# Nanobody substitutions against a DUF3805 protein

The target is a DUF3805 domain-containing protein from a Clostridiaceae bacterium.

Target sequence: MVTFFSPDDEGFRSNVNILVDGGIGEHFTLDEYADLAIEELSSFIENFEQIDFDEFETDNWKGYYIIYTGTYSEYELAWAQVFFMENDNVYIITFASTIDKYEVYISDAEFIAENLVLE

Starting nanobody, numbered sequentially along the chain: QVQLVESGGGLVQAGGSLRLSCAASGRLVLVNAMGWFRQAPGKEREFVAAIDLTDGSTYYADSVKGRFTISRDNAKNTVYLQMNSLKPEDTAVYYCAAELVLGPYVPDPGAYGYWGQGTQVTVSS

Predicted structure:
Amino acid sequence: MVTFFSPDDEGFRSNVNILVDGGIGEHFTLDEYADLAIEELSSFIENFEQIDFDEFETDNWKGYYIIYTGTYSEYELAWAQVFFMENDNVYIITFASTIDKYEVYISDAEFIAENLVLE
Amino acid sequence: QVQLVESGGGLVQAGGSLRLSCAASGRLVLVNAMGWFRQAPGKEREFVAAIDLTDGSTYYADSVKGRFTISRDNAKNTVYLQMNSLKPEDTAVYYCAAELVLGPYVPDPGAYGYWGQGTQVTVSS
Repeated sequence: MVTFFSPDDEGFRSNVNILVDGGIGEHFTLDEYADLAIEELSSFIENFEQIDFDEFETDNWKGYYIIYTGTYSEYELAWAQVFFMENDNVYIITFASTIDKYEVYISDAEFIAENLVLE
Repeated sequence: QVQLVESGGGLVQAGGSLRLSCAASGRLVLVNAMGWFRQAPGKEREFVAAIDLTDGSTYYADSVKGRFTISRDNAKNTVYLQMNSLKPEDTAVYYCAAELVLGPYVPDPGAYGYWGQGTQVTVSS
């Protein structure tokens, strides 16, 4: 599921995406999943730079966040992702924007993540 | 590392049907969507179809809309491409791919971090 924040134009549209990776808890802890995910992202994303990684908690869930930058499809992007695990599933909420628009939309993305309710 | 494995390719007469399958050999991480690209001799690889693995949304190139259907088996991370009303222009190597990075671009091959080896589809006139 994806939500776009910016008007449709020829450039990169800032967006938030929700991904569910099922059955992970049968094989990995959330920490192990995050480590594998970061390794895959760092190998895939050109000029990958990890900016921050720490615990993240809302009224509805607790997990981790990561912030990173890199080059993707000709764009210089910034990502903020949160990861949490529920019922052996990993839920991943990803905000993506160009670096110059990160501060414009990050609060909207945080609102979506904080209000996500599982059930 | 994890490999995508295609099957179901072959030779078929124009107007016929084929069903392609794609399965992963192991566990994929951060896969947002799975889909199909194709490449005819002397041409660039082009997007065919994709399915979002979380919400089931489907995407099709204009050239295949109404003729091809992408679907998935949620339990096994397996995707299928049902190809009906095949034309000689559909002749190509079909590649299964998985979108690794969480962005808005499904049709861009640069968004896909896992690729299969390809399966040949040949449509005779």

Every structure and effect on binding described here comes from computation, not experiment.

## The CDR3 and CDR1 loops

What happens with V101W and G113F in CDR3, where the binder's Val101 has no steady contact and Gly113 only grazes target Phe44? Predicted affinity falls, and the starting design remains the current lead. The variant has no reliable modelled placement, so crowding by the aromatic rings is only a guess.

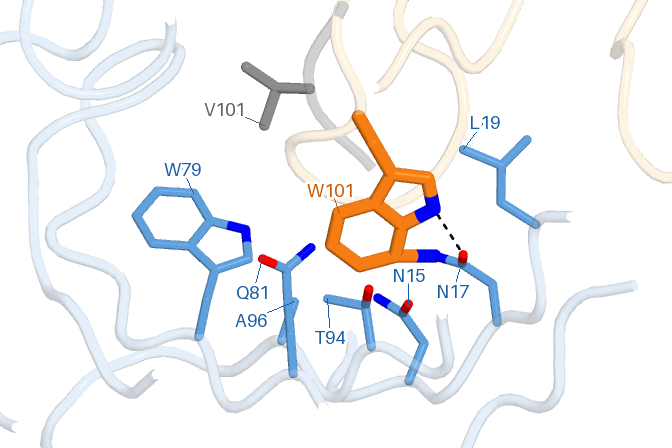
V101W near target Asn17, Leu19, Trp79 and Gln81, with the old side chain gray, the new one orange and target residues blue. These views use one predicted model apiece and draw its polar contacts as dashes; some don't hold up in repeat predictions, and the text doesn't count them.

How about V31L and D108N, given that the binder's Val31 brushes target Leu19 and Asp108 has no stable partner? The pair is predicted to impair binding severely and is dropped. Its position on the target is uncertain, and the earlier contacts offer no explanation.

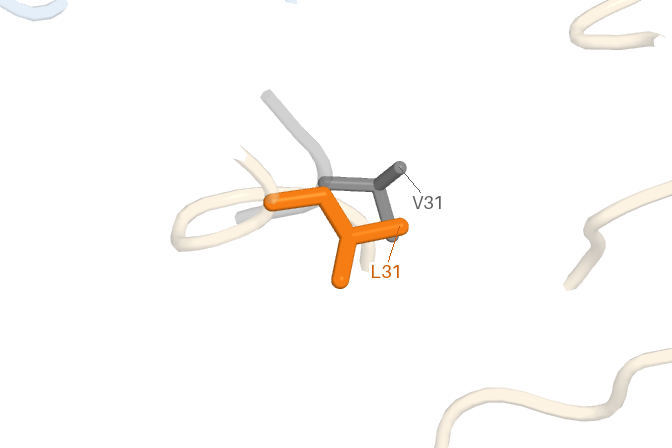
V31L, with no target residue close enough to be drawn.

Where do V29I, P104T and Y105F take us? The binder's Val29 lies against target Tyr33 and Glu40, Pro104 rests on target Phe4, and Tyr105 has no lasting contact. This variant outperforms in silico and becomes the current lead. Ile29 meets target Tyr33 and Leu36, Thr104 settles against target Tyr72, and Phe105 skims target Gly11 and Tyr72. Isoleucine may suit the hydrophobic helix surface, and removing proline may let CDR3 rearrange, but the contributions cannot be separated.

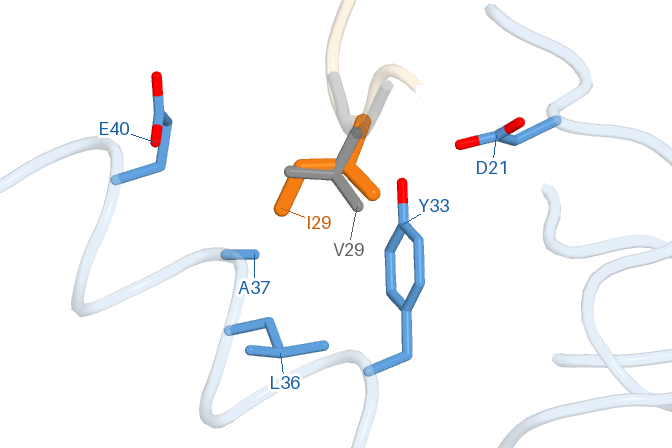
V29I among target Tyr33, Leu36, Ala37 and Glu40.

## The first strand and the Tyr72 edge

What if side chains are trimmed by N32S and D52G? The binder's Asn32 lightly touches target Met1 and Leu19, and Asp52 in CDR2 just reaches that same Met1. Predicted affinity rises, and both substitutions are carried forward. Ser32 still brushes target Leu19, Gly52 has no steady partner, and binder Leu30 gains contact with target Glu40. Removing a carboxylate may help against such an acidic target, though the contacts alone say little.

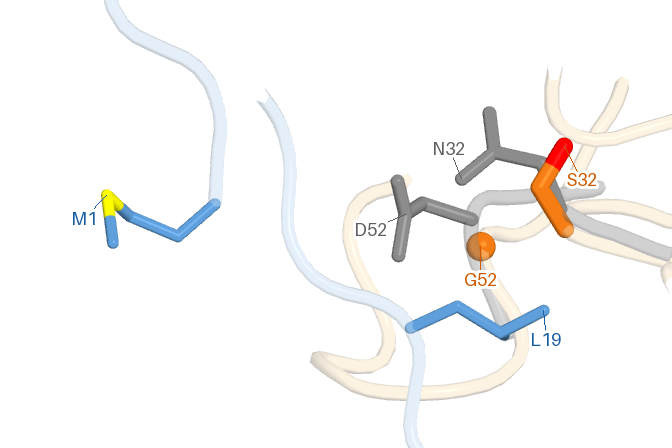
N32S and D52G beside target Met1 and Leu19.

What do F105Y and D108E do? In the current lead, binder Phe105 grazes target Tyr72, while Asp108 now lies against that residue and hydrogen-bonds to it. The pair is computed to be unfavorable and is set aside. Tyr105 keeps the light touch, but Glu108 only skims target Tyr72 and Ser73, and binder Leu102 loses target Tyr68. Glutamate's extra methylene may put its carboxylate out of position for the bond.

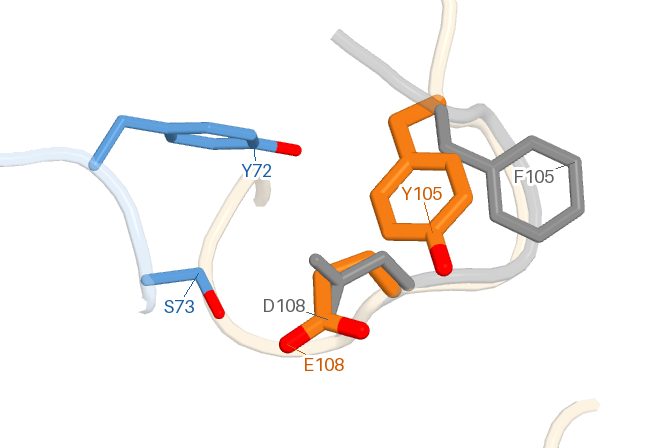
D108E and F105Y near target Tyr72 and Ser73.

## The helical face

How does the binder respond to I29S and Y112R, when its Ile29 sits against target Tyr33 and Leu36 and its Tyr112 brushes target Phe44? Predicted affinity is far lower, so the current lead stands. No trustworthy pose emerges. Serine probably covers the hydrophobic patch poorly, but losing the tyrosine could matter as much.

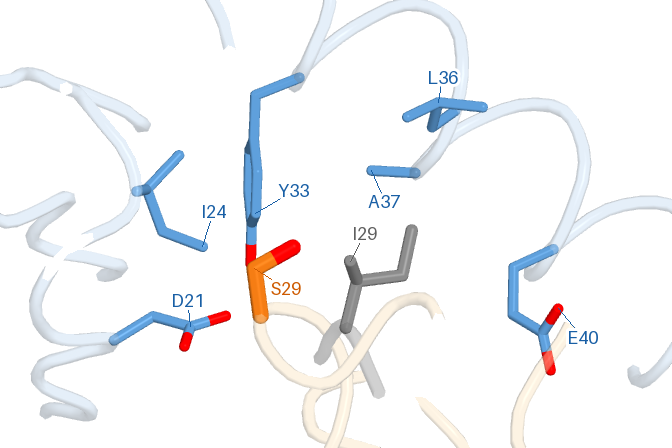
I29S laid onto the earlier design's pose, near target Tyr33, Leu36 and Glu40.

And what of I29Y with A111M, enlarging both that isoleucine and a binder alanine that grazes target Phe44 and Tyr72? Predicted affinity is essentially unchanged, and neither is kept. Tyr29 adds target Ile24 to its neighbors, while Met111 reaches target Phe12, Tyr72 and Tyr75. However, binder Arg27 loses target Ile24, and binder Val101 trades a backbone hydrogen bond to target Gln81 for one to Asn17. Gains and losses may cancel.

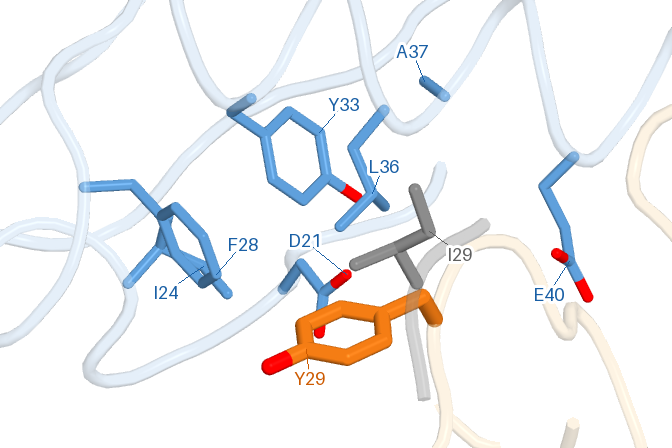
I29Y among target Ile24, Phe28, Tyr33 and Leu36.

## CDR3 between Trp79 and Tyr72

What follows from L102G, G110L and G113S? The binder's Leu102 nestles among target Phe44, Ile45, Tyr68 and Trp79, with a backbone hydrogen bond to Trp79. Both binder glycines brush target Phe44, and Gly110 also brushes Tyr72. The variant underperforms badly in silico and is discarded. The pose shifts: Gly102 only skims target Phe12, Asn15 and Tyr72, Leu110 grazes Ser73, and Ser113 leans on Phe44. Removing leucine from its hydrophobic pocket is the likeliest cost, though it is not tested alone.

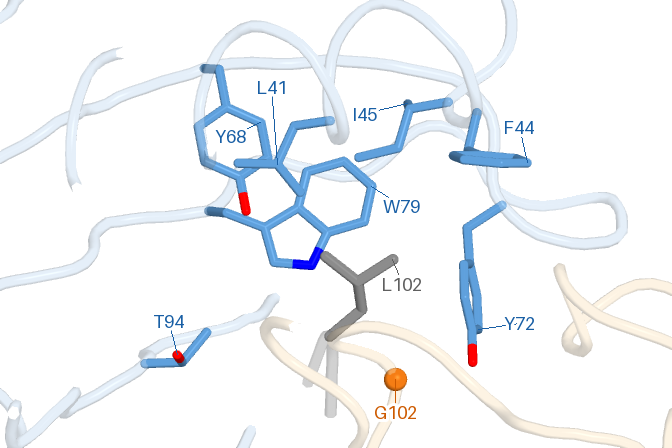
L102G among target Phe44, Ile45, Tyr68 and Trp79.

What does D108E do in company with Y114E? The binder's Asp108 hydrogen-bonds to target Tyr72, and its Tyr114 both touches and hydrogen-bonds to target Glu40. Predicted affinity falls steeply, leaving the current lead in place. The complex cannot be modelled with confidence, but glutamate at 114 would replace a hydrogen-bond donor with a charge likely to repel target Glu40.

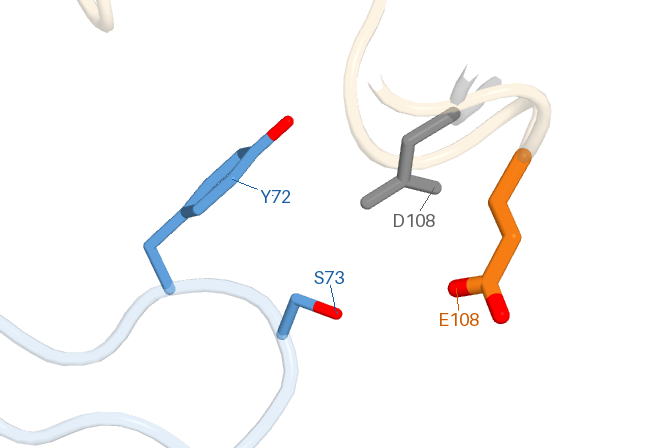
D108E beside target Tyr72 and Ser73.

How much do T54S and G103A matter, each a difference of one methyl group? The binder's Thr54 rests on target Val20 and hydrogen-bonds to its backbone, while the Gly103 backbone bonds to target Asn15. Together they are computed to be strongly unfavorable and are not retained. Ser54 keeps the bond without the packing. Ala103 contacts target Tyr72 instead of Asn15, and the bonds from binder Val101 to target Gln81 and from binder Asp108 to target Tyr72 disappear. The added methyl may displace a closely fitted loop.

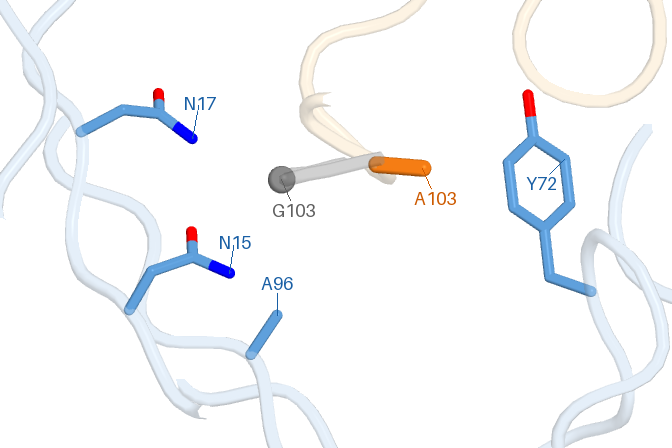
G103A near target Asn15, Asn17, Tyr72 and Ala96.

## The rim and the Phe44 patch

What comes of S32A and Y112L, where binder Ser32 and Tyr112 have only glancing contact with target Leu19 and Phe44, respectively? They are predicted to impair binding greatly and are dropped. No dependable pose is found, and such slight contacts do not explain the loss. Since both variants replacing Tyr112 fare poorly, its ring may support the shape of CDR3.

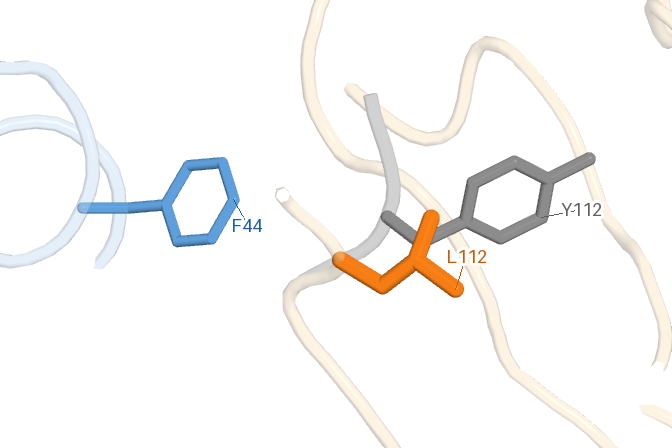
Y112L next to target Phe44.

What about the charge reversal R27E, along with G110V? The binder's Arg27 lies against target Ile24 and hydrogen-bonds to His27, while its Gly110 brushes target Phe44 and Tyr72. Predicted affinity is much lower, and the current lead holds. Glu27 touches target His27 and Phe28 without the hydrogen bond. Val110 presses against target Tyr72 and Ser73, and binder Asp108 loses its bond to that tyrosine. Added negative charge probably suits this acidic target poorly, and valine may disturb the loop.

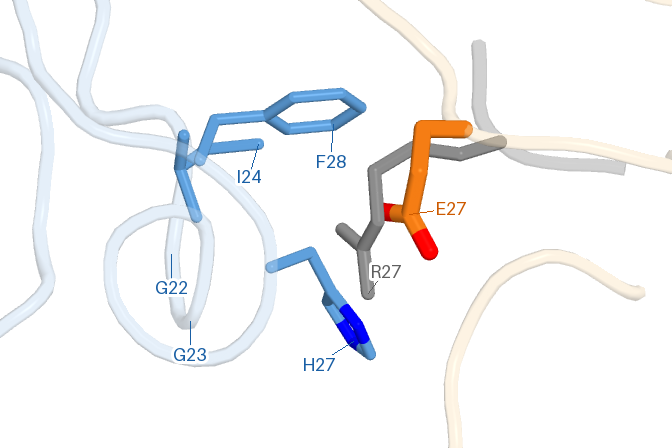
R27E near target Ile24, His27 and Phe28.

What happens when L102Y and A111W bring in aromatic rings? The binder's Leu102 occupies the pocket of target Phe44, Ile45, Tyr68 and Trp79, and its Ala111 grazes target Phe44 and Tyr72. This variant underperforms by a wide margin in silico and is not kept. Trp111 spreads across target Phe12, Tyr72, Tyr75 and Leu77. Tyr102, however, meets target Leu41, Trp79 and Thr94, giving up the rest of the pocket and the backbone bond to Trp79. Binder Gly103 also loses its bond to target Asn15. Extra surface apparently cannot replace a good fit.

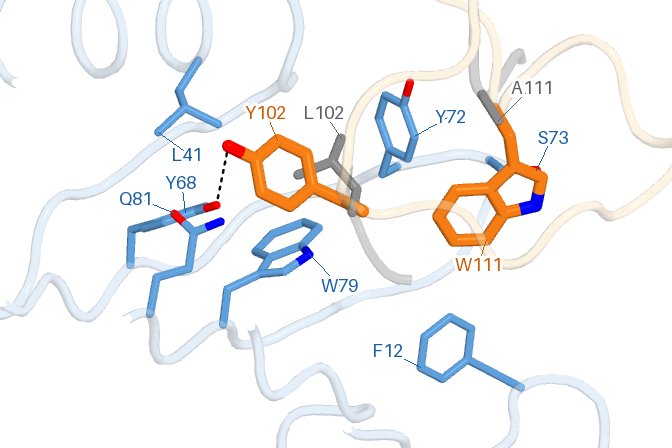
L102Y and A111W among target Phe12, Leu41, Tyr68, Tyr72 and Trp79.

## The sheet and its neighboring helix

How do V101N and G113A fare? The binder's Val101 rests on target Leu19 and makes a backbone hydrogen bond to Gln81, while its Gly113 skims target Phe44. The pair is predicted to improve binding and gives the new current lead. Asn101 preserves both interactions and adds hydrogen bonds to target Asn17 and Thr94, while Ala113 sits more firmly against target Phe44. A compact amide plausibly suits this polar part of the sheet where tryptophan may not fit, though either substitution could drive the gain.

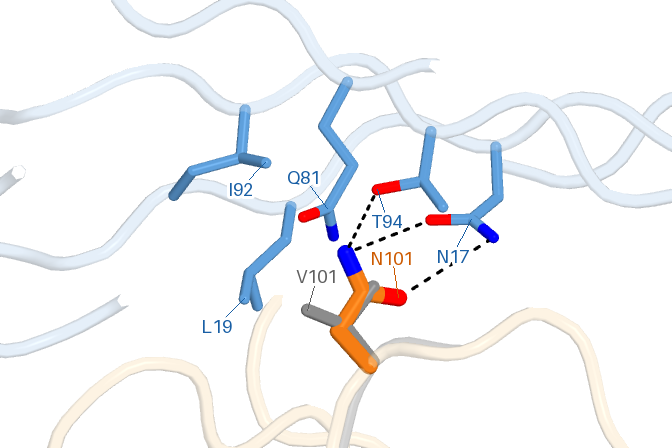
V101N among target Asn17, Leu19, Gln81 and Thr94.

What is the effect of L30A and G52R? The binder's Leu30 tucks against target Ala37, Leu41 and Ile92, with backbone hydrogen bonds to Asp21 and Tyr33, whereas its Gly52 has no steady partner. Predicted affinity drops sharply, so both are discarded. Ala30 keeps the backbone bonds but loses the hydrophobic contacts, Arg52 grazes target Val2, and binder Thr54 lets go of target Val20. A cavity left by the leucine is a plausible cause.

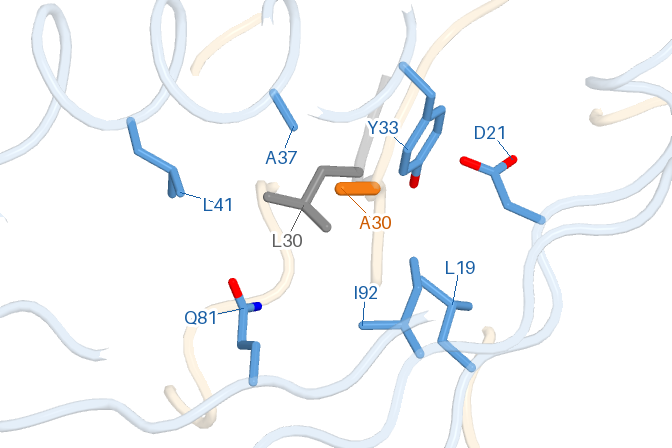
L30A among target Tyr33, Ala37, Leu41 and Ile92.

What if that same G52R is paired with S32N, at the binder serine that brushes target Leu19? Predicted affinity stays about level, and the current lead is retained. Asn32 still skims target Leu19, and Arg52 lightly touches target Met1 and Ile18. Arginine seems tolerable here, which points toward L30A as the main cost in the previous variant.

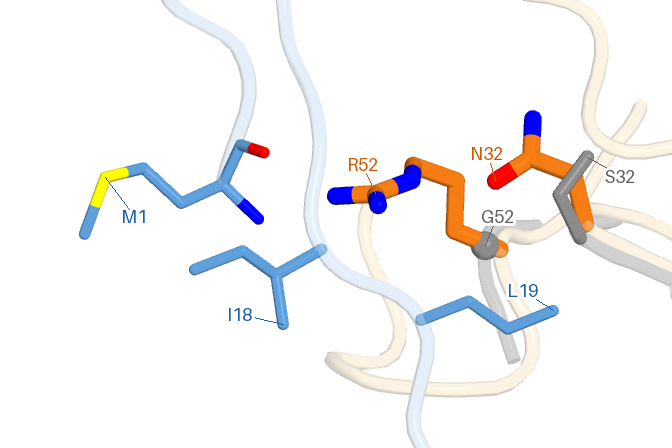
G52R and S32N near target Met1, Ile18 and Leu19.

## The whole interface

The best design carries V29I, N32S, D52G, V101N, P104T, Y105F and G113A. Its predicted affinity is far higher than the starting nanobody's, and its interface is modelled with confidence.

Final sequence: QVQLVESGGGLVQAGGSLRLSCAASGRLILVSAMGWFRQAPGKEREFVAAIGLTDGSTYYADSVKGRFTISRDNAKNTVYLQMNSLKPEDTAVYYCAAELNLGTFVPDPGAYAYWGQGTQVTVSS

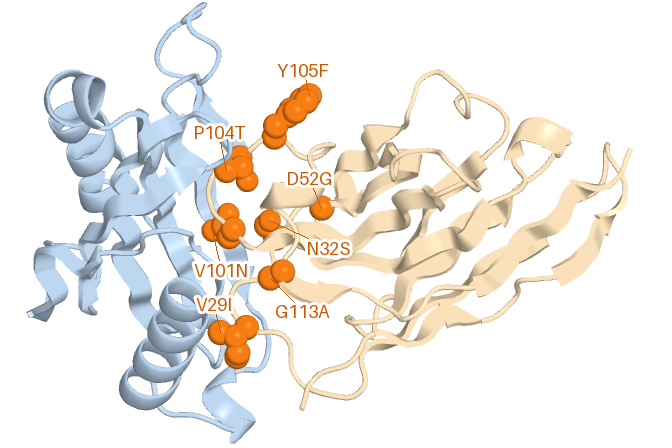
The final complex, with the target pale blue, the binder pale orange and side chains that differ from the start as orange spheres.

So what does this target want? The predictions favor leucines at binder positions 30 and 102, filling hydrophobic sites near target Leu41 and Trp79. Along the helix they favor isoleucine at 29, with alanine at 113 and the unvaried Leu100 against target Phe44. Among the binder's polar contacts, they favor Asn101 for target Asn17 and Thr94, Asp108 for Tyr72, Tyr114 for Glu40, Arg27 for His27 and Thr54 for Val20. Binder Thr104 and Phe105 also engage target Tyr72.

Because substitutions come in groups, these preferences are inferences. The predictions argue against resizing either leucine, adding acidic side chains, replacing binder Tyr112 or the glycines at 103 and 110, and introducing large aromatic rings into CDR3.